Q: The target is a bacterial glycosyltransferase family 2 protein.

Target sequence: MEKLLIFIPAYNCEKQVPRVLSQLLDPHVLPWVGECIVVNNRSTDGTEAAVQDWMARHPAAPVRLLRNDENYGLGGSHKVAFGYAAAHGYQHLVVLHGDDQGAVADLLPILNDGTYKNYDCCLGSRFMKGSRIKGYSALRVVGNYGFNALFSLVAGKRITDLGSGLNLYAVEPLKTEYYKKFNDTLYFNDCMILALCQLKQRVLFFPISWREEDQVSNNKLTSFGISLLKLCGRYLAGKQKFVTREWREKPIENYTSSVIASNL

Starting nanobody, numbered sequentially along its chain: QWQLVESGGGLVQAGGSLRLSCTASGFTFGIYAMGWYRQTAGNEREWVAFILLGGTLNYADSVKGRFTISRDNAKNTVYLQMNSLKPEDTAVYYCAAEGYIDSRKLLYWGQGTPVTVSS

Predicted structure:
Amino acid sequence: MEKLLIFIPAYNCEKQVPRVLSQLLDPHVLPWVGECIVVNNRSTDGTEAAVQDWMARHPAAPVRLLRNDENYGLGGSHKVAFGYAAAHGYQHLVVLHGDDQGAVADLLPILNDGTYKNYDCCLGSRFMKGSRIKGYSALRVVGNYGFNALFSLVAGKRITDLGSGLNLYAVEPLKTEYYKKFNDTLYFNDCMILALCQLKQRVLFFPISWREEDQVSNNKLTSFGISLLKLCGRYLAGKQKFVTREWREKPIENYTSSVIASNL
Amino acid sequence: QWQLVESGGGLVQAGGSLRLSCTASGFTFGIYAMGWYRQTAGNEREWVAFILLGGTLNYADSVKGRFTISRDNAKNTVYLQMNSLKPEDTAVYYCAAEGYIDSRKLLYWGQGTPVTVSS
Repeated sequence: MEKLLIFIPAYNCEKQVPRVLSQLLDPHVLPWVGECIVVNNRSTDGTEAAVQDWMARHPAAPVRLLRNDENYGLGGSHKVAFGYAAAHGYQHLVVLHGDDQGAVADLLPILNDGTYKNYDCCLGSRFMKGSRIKGYSALRVVGNYGFNALFSLVAGKRITDLGSGLNLYAVEPLKTEYYKKFNDTLYFNDCMILALCQLKQRVLFFPISWREEDQVSNNKLTSFGISLLKLCGRYLAGKQKFVTREWREKPIENYTSSVIASNL
Repeated sequence: QWQLVESGGGLVQAGGSLRLSCTASGFTFGIYAMGWYRQTAGNEREWVAFILLGGTLNYADSVKGRFTISRDNAKNTVYLQMNSLKPEDTAVYYCAAEGYIDSRKLLYWGQGTPVTVSS
């Protein structure tokens, strides 16, 4: 049985992150866990303390707490974890967001039957047959289907989710660092999806369970939609340059972190 | 369809400098990590320096501080500036392109350019 790296991006999720860590203790999940890294992206609440407390109460859990040297955004935390996975010799990395909206056990079907080995990336999808969404408004669901269709047309491949919080990546393709110049914000996953298509990588979408804890304002939804349209336009205007183009507002040479606590 | 063409090799005195160039054609240069390997007689090729897609620079310990790698995506060219050359640097230098495309790890080589450093 392969030992996976589990990556938990954490930012201001003090109440949620202990529940996410406890998902790893499931006796069907834990055998797959080689190591879990919680990447604290400079939280301003009690997130870091909550992770340390959980780790102290579970000293046998294979968890390491990292703190980013700066607030790199969600995308930047991915880049930290991608580099970590490559440097520590992992073959696959799982992204499990620290906000407790997703369930890591949703990966078990494709892990247990070996399906994940046939793909370069397995992306959790909130918007496909078998998915279970809780807490989304009808407008938000329709909007997501609309943008999924747009990105599918733009990329020339079927895309059913633009960035859920539960994903599995093969590490070998990441070693080129094709992701390095992508946006460091929550739009990182949209950049990844387009890059996977440009690089002709094998992508599987698999159904996940998802629950929303926060409501999204109409202003925030409109701003997000505008940013996605801009991304599509710039991709179409220069597909060949997508992975070499600078997408970051502030280019960062090295995404660095420090080990704060380790049960390993 | 692929072509990697090295140039800039030759004979140089110890302590001297050379600049190697490698021009790529027949593919999308920007989606490959580019770099250099070298091979001495009777030995396997060893990596020397690589520049990754995101601009990360990796150097072998034996050349750190003396060699500088760079790339010009507009010219499809990668450069290796070799300073403070030593007789141990004598080798055939190969340009290499590494990528992960269509679910395959690709590694392509140029024909090599010989570098001789005389004592």

A: Every structure and binding outcome here is computed, not measured.

Q: The first trial is G54N, in the binder's CDR2. How does it fare?

A: It is a large predicted loss. Gly54 lies close to the target's Thr176, Glu177, Lys180 and Lys181 while making little contact with them. The asparagine variant cannot be placed reliably on the target, so there are no new contacts to explain the result.

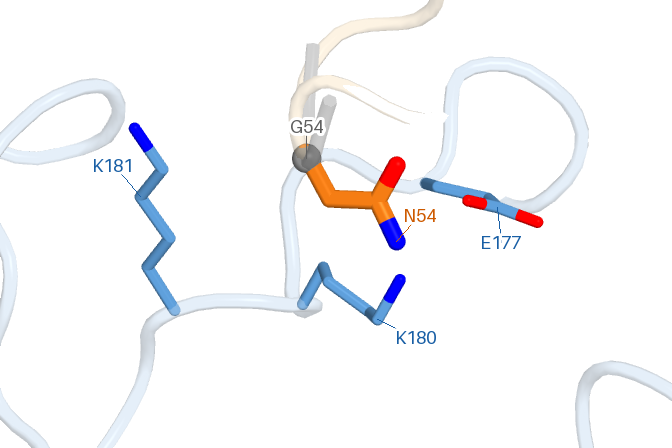
G54N is overlaid on the earlier design's pose, with the old residue in gray, the new side chain in orange and target Glu177, Lys180 and Lys181 in blue. In every panel, a dashed line is a polar contact in that particular model; the description keeps to bonds found in a majority of the models.

Q: What about L52I, in the same loop?

A: That variant is a far poorer predicted binder than the starting design. Leu52 rests against target Glu177, and with isoleucine the modelled binding arrangement becomes uncertain. The two side chains are the same size, so the trouble may be shape, since isoleucine branches closer to the backbone.

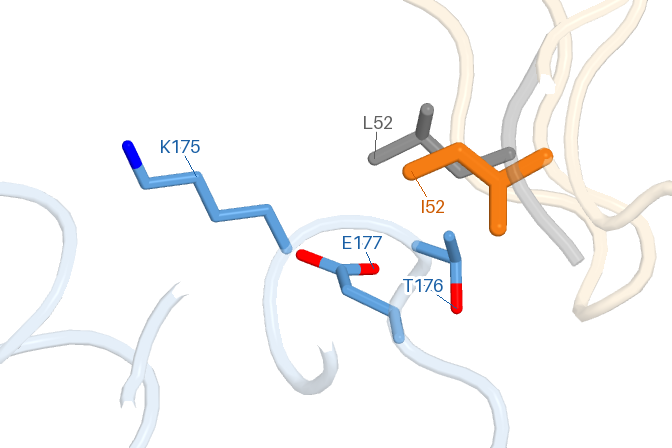
L52I is superimposed on the earlier design's pose beside target Lys175, Thr176 and Glu177.

Q: And the same exchange one position along, L53I?

A: This is predicted to be advantageous, and the variant becomes the working design. Like the leucine, Ile53 forms a backbone-to-backbone hydrogen bond with target Thr176 and packs against Thr176 and Tyr178. It also reaches target Val243, which suggests that its shape fits this partly hydrophobic patch better.

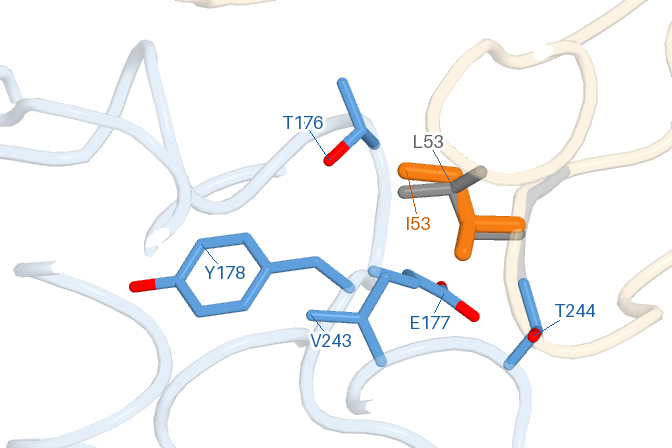
L53I is shown with target Thr176, Tyr178 and Val243.

Q: With Ile53 in place, what does S103G do in CDR3?

A: It makes a better predicted binder and is carried forward. Ser103 hydrogen-bonds to target Asp120 and Arg202 and leans on the arginine, whereas glycine only grazes those two and Lys200. Losing contacts does not explain an improvement. Possibly glycine lets the loop adopt a more comfortable backbone shape.

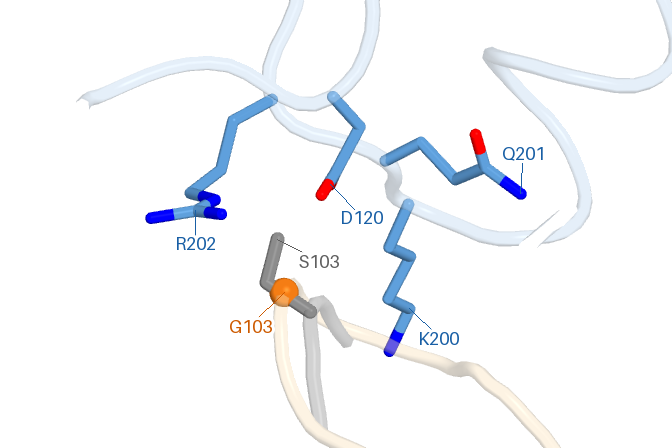
S103G appears beside target Asp120, Lys200 and Arg202.

Q: What if that glycine becomes lysine, G103K?

A: The result is a predicted loss, so Gly103 stays. Lysine lies against target Tyr119, Asp120 and Arg202, with a backbone hydrogen bond to Asp120, and binder Ile101 gains contact with target Lys200. However, the backbone hydrogen bond between binder Asp102 and target Leu199 disappears. The loop may have to shift to accommodate the lysine, at a cost the added contacts do not repay.

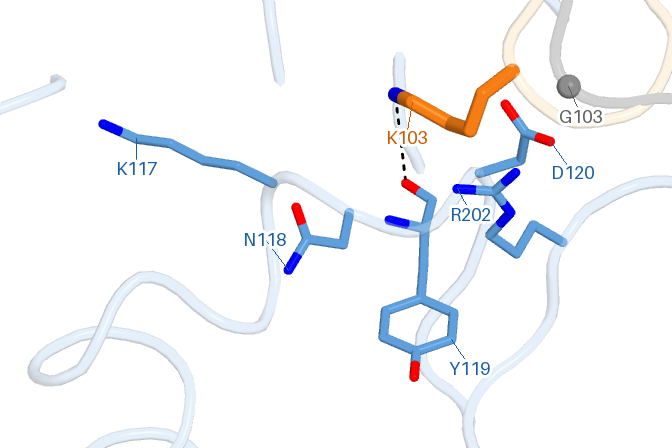
G103K is drawn with target Tyr119, Asp120 and Arg202.

Q: Back in CDR2, how does G54H compare with the working design?

A: It is predicted to be severely damaging. Where glycine makes little contact, histidine presses against target Tyr178, Lys180, Lys181 and Thr244 and hydrogen-bonds to the backbones of Tyr178 and Val243. Binder Ile31 picks up contact with Val243, but neighbouring Ile53 of CDR2 loses both its Val243 contact and its backbone bond to target Thr176. A side chain at position 54 seems to push Ile53 out of place.

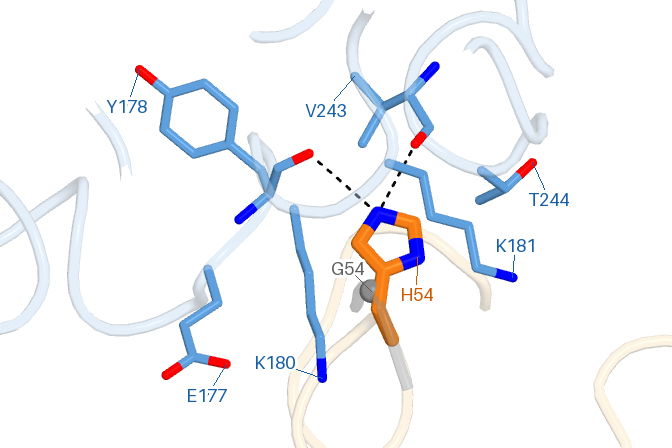
G54H is shown among target Tyr178, Lys180, Lys181, Val243 and Thr244.

Q: What comes of I101D, in CDR3?

A: A large predicted loss. Ile101 brushes target Leu199, while aspartate only skims Lys200 and forms no salt bridge with it. Binder Asp102 also loses its backbone bond to Leu199. A charge beside that leucine probably gives up favourable contact with water for little in return.

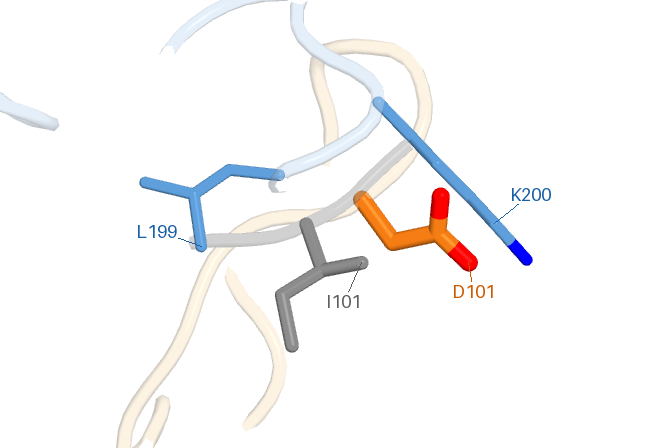
I101D appears next to target Leu199 and Lys200.

Q: How does aspartate do at position 54, as G54D?

A: The variant is a much poorer predicted binder. Glycine's light contacts give way to a complex too uncertain to interpret. With asparagine, histidine and aspartate all faring badly, the likely requirement is glycine's small size or its backbone freedom.

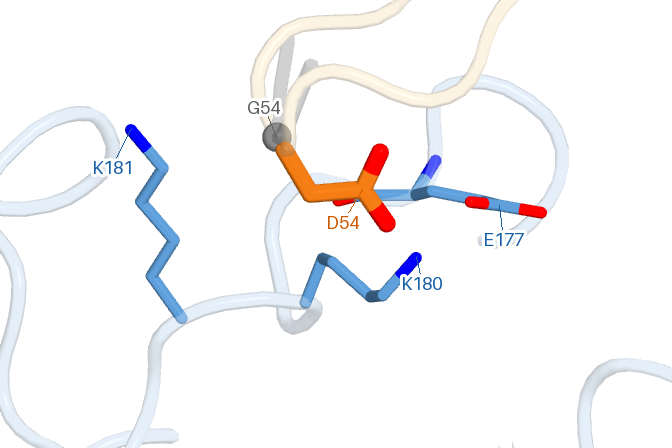
G54D is laid over the earlier design's pose near target Glu177, Lys180 and Lys181.

Q: What is the effect of Y100L in CDR3?

A: This substitution is predicted to be highly damaging. Tyr100 hydrogen-bonds to target Asp120 and packs against Asp120, Glu172 and Pro173. Leucine has neither the flat ring nor the hydroxyl, which may account for the loss, though the variant has no dependable modelled position to check that against.

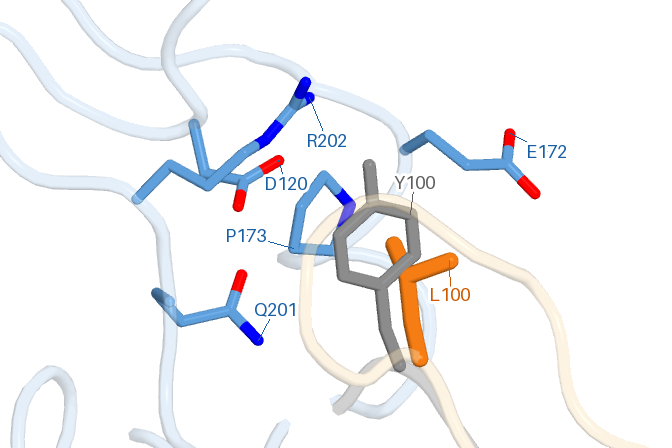
Y100L is shown with target Asp120, Glu172 and Pro173.

Q: And I53N, in CDR2?

A: Predicted binding falls sharply, and Ile53 is kept. Isoleucine sits against target Thr176, Tyr178 and Val243, but where the asparagine variant would sit is unclear. A polar amide is presumably a poor match for a patch that accepts leucine and favours isoleucine.

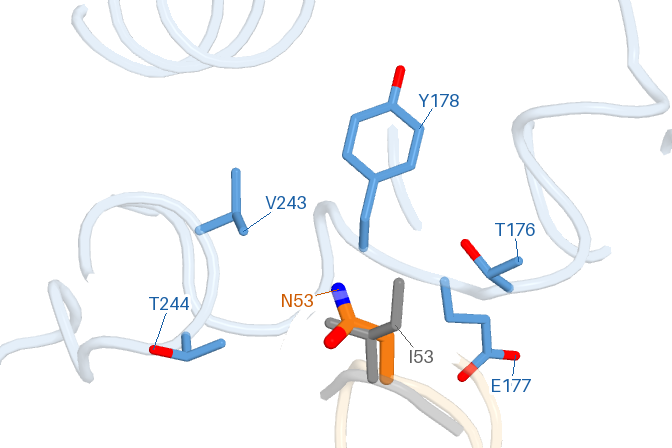
I53N is drawn beside target Thr176, Tyr178 and Val243.

Q: Where does G103N rank?

A: It is a far poorer predicted binder than the working design. Asparagine adds a hydrogen bond and packing with target Arg202, but binder Tyr100 stops packing against target Asp120. Serine, lysine and asparagine all make more contact than glycine and all do worse, perhaps because a side chain here constrains the loop. Size alone is not the reason, as the longer lysine costs less than asparagine.

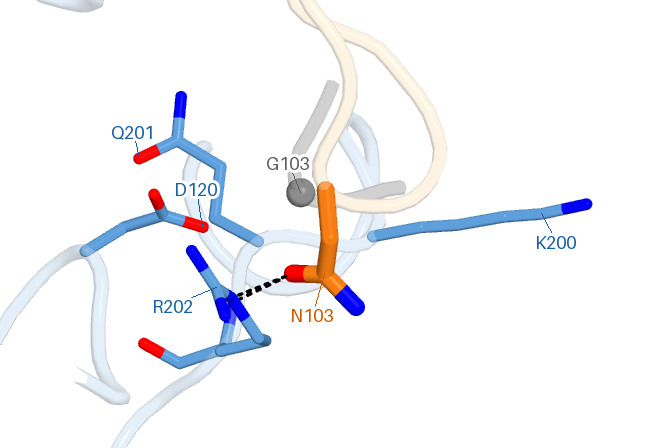
G103N appears with target Asp120, Lys200 and Arg202.

Q: What happens with an aromatic ring at position 101, I101F?

A: It brings a predicted gain and joins Ile53 and Gly103 in the working design. Isoleucine scarcely reaches target Leu199, whereas phenylalanine packs against both Leu199 and Lys200. The ring plausibly covers the leucine and the hydrocarbon stretch of the lysine, a nonpolar surface that would also explain aspartate's poor showing.

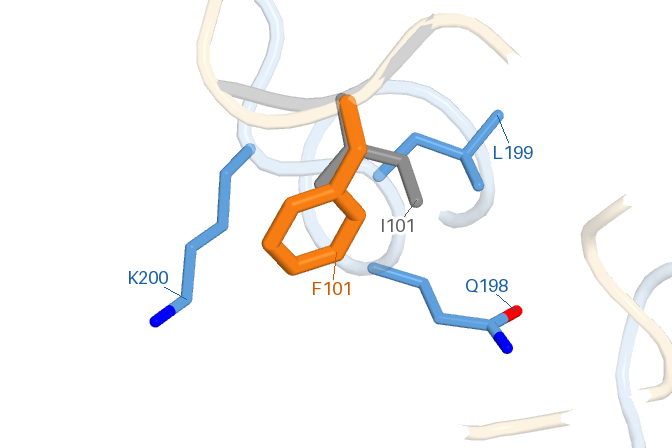
I101F is shown beside target Gln198, Leu199 and Lys200.

Q: On that background, how does Y100V do?

A: It is predicted to be damaging. Tyr100 now hydrogen-bonds to both Asp120 and Arg202 of the target. Valine loses those bonds and the Asp120 packing, but still touches Glu172 and Pro173 and adds a backbone bond to Gln201. Binder Phe101 and Asp102 stop packing against target Lys200, and the Asp102 backbone bond moves from Leu199 to Lys200, suggesting that the loop slips.

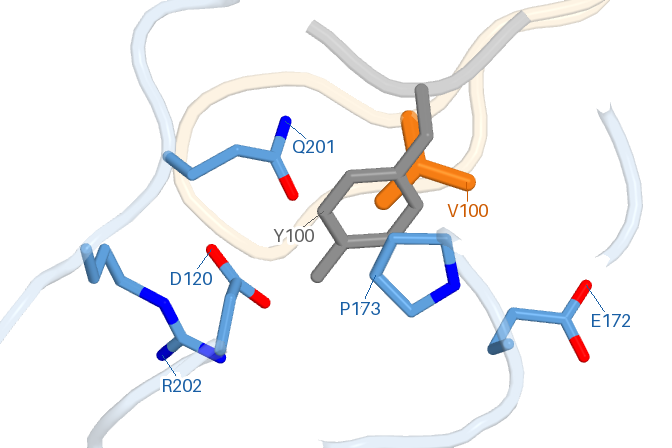
Y100V is drawn with target Asp120, Glu172, Pro173, Gln201 and Arg202.

Q: What does I31F do, in CDR1?

A: It is predicted to be tolerated, with no clear change, so the working design keeps Ile31. Isoleucine touches target Leu199, and phenylalanine extends that to Gln198, Gln240 and Val243. Binder Thr28 also meets Gln240, while Tyr100 and Asp102 gain backbone bonds to target Gln201 and Lys200, respectively. Against this, Tyr100 loses its Asp120 packing and Arg202 bond, and Phe101 comes off Lys200. The gains and losses may simply cancel.

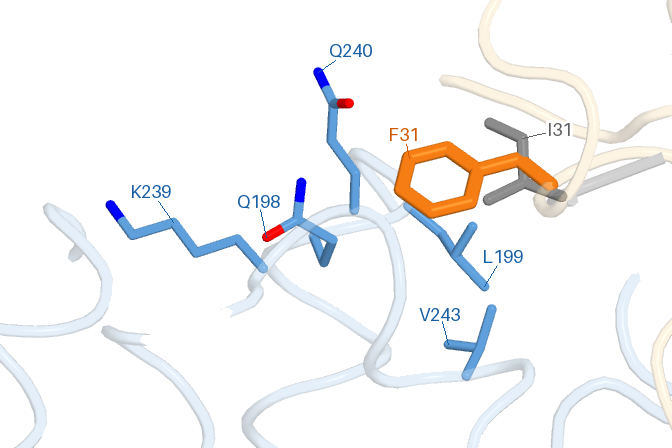
I31F appears among target Gln198, Leu199, Gln240 and Val243.

Q: How does Y100L fare now that Phe101 is present?

A: It is again a large predicted loss. Leucine keeps contact with target Glu172 and Pro173 and gains a backbone bond to Gln201, but lacks tyrosine's bonds to Asp120 and Arg202. Binder Phe101 and Asp102 change contacts just as they do with valine, so the contacts do not explain why leucine costs more.

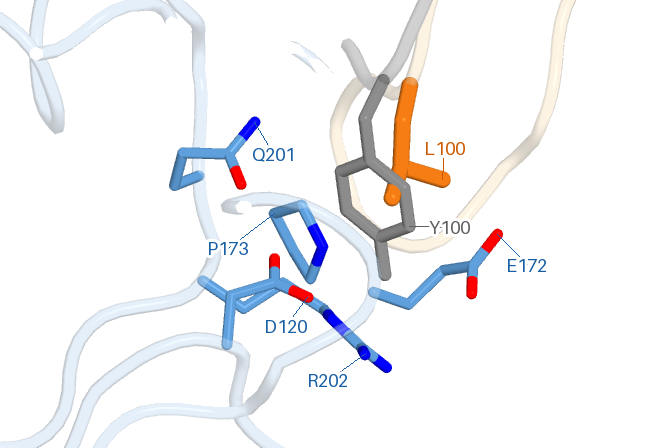
Y100L is shown near target Asp120, Glu172, Pro173, Gln201 and Arg202.

Q: And a positive charge there, Y100R?

A: That makes a much poorer predicted binder. Arginine forms a salt bridge with target Glu172, packs against Glu172, Pro173 and Thr176, and bonds through its backbone to Gln201. Yet binder Lys105 loses its own bridge to Glu172, so one charge pair merely replaces another, and tyrosine's bonds to Asp120 and Arg202 are gone. Binder Asp102 again switches its backbone bond from Leu199 to Lys200. A new contact between binder Thr28 and target Gln240 apparently cannot compensate.

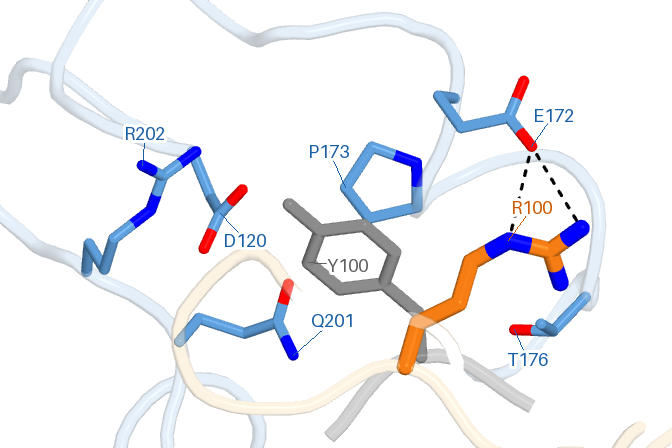
Y100R is drawn beside target Asp120, Glu172, Pro173, Thr176 and Arg202.

Q: What about reversing a CDR3 charge with D102K?

A: It is a predicted loss, and Asp102 stays. Lysine still rests against target Lys200, but its backbone bonds to Lys200 instead of Leu199. Binder Tyr100 loses its hold on target Asp120 and Arg202, although Tyr100 and Gly103 gain backbone bonds to Gln201 and Asp120, respectively. A positive charge near the target's Lys200 and Arg202 may be enough to displace the loop.

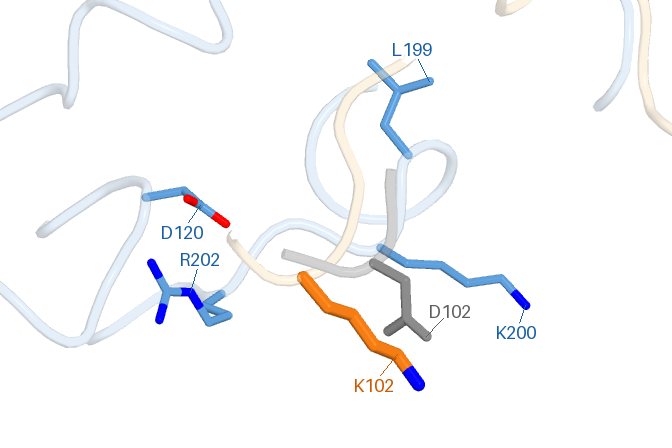
D102K appears with target Asp120, Leu199, Lys200 and Arg202.

Q: Which design is best overall?

A: The one carrying L53I/I101F/S103G. It is a far better predicted binder than the start, and its interface is modelled with moderate confidence.

Its sequence is: QWQLVESGGGLVQAGGSLRLSCTASGFTFGIYAMGWYRQTAGNEREWVAFILIGGTLNYADSVKGRFTISRDNAKNTVYLQMNSLKPEDTAVYYCAAEGYFDGRKLLYWGQGTPVTVSS

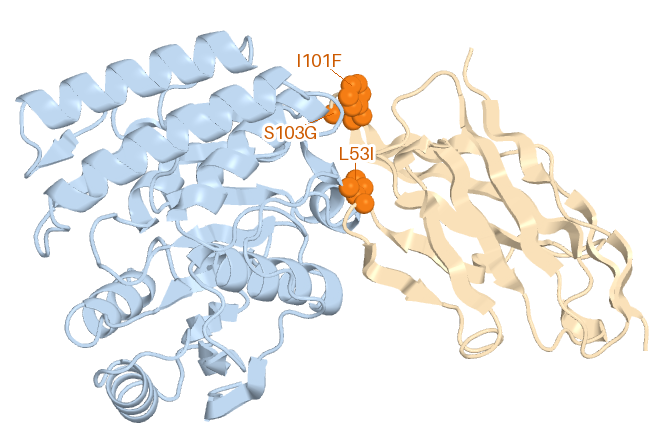
The whole final complex has the target in pale blue and the binder in pale orange, with orange spheres marking L53I/I101F/S103G.

Q: What does this target want from a binder?

A: The predictions favour an interface carried by CDR2 and CDR3. In CDR2, they prefer Leu52 against target Thr176 and Glu177, hydrophobic Ile53 against Tyr178 and Val243 with its backbone bonded to Thr176, and glycine at 54. In CDR3, they prefer Tyr100 bonded to target Asp120 and Arg202, aromatic Phe101 over Leu199 and Lys200, Asp102 with its backbone bonded to Leu199, and glycine at 103.

Binder Thr56 hydrogen-bonds to target Glu177 and Lys180, and binder Lys105 pairs with Glu172, though no trial substitutes either. Binder position 31 accepts isoleucine or phenylalanine.

The predictions argue against side chains at binder positions 54 and 103, isoleucine at 52, polar residues at 53 or 101, lysine at 102 and replacing Tyr100. Extra contacts tend to improve predicted binding only when the existing hydrogen bonds stay in place.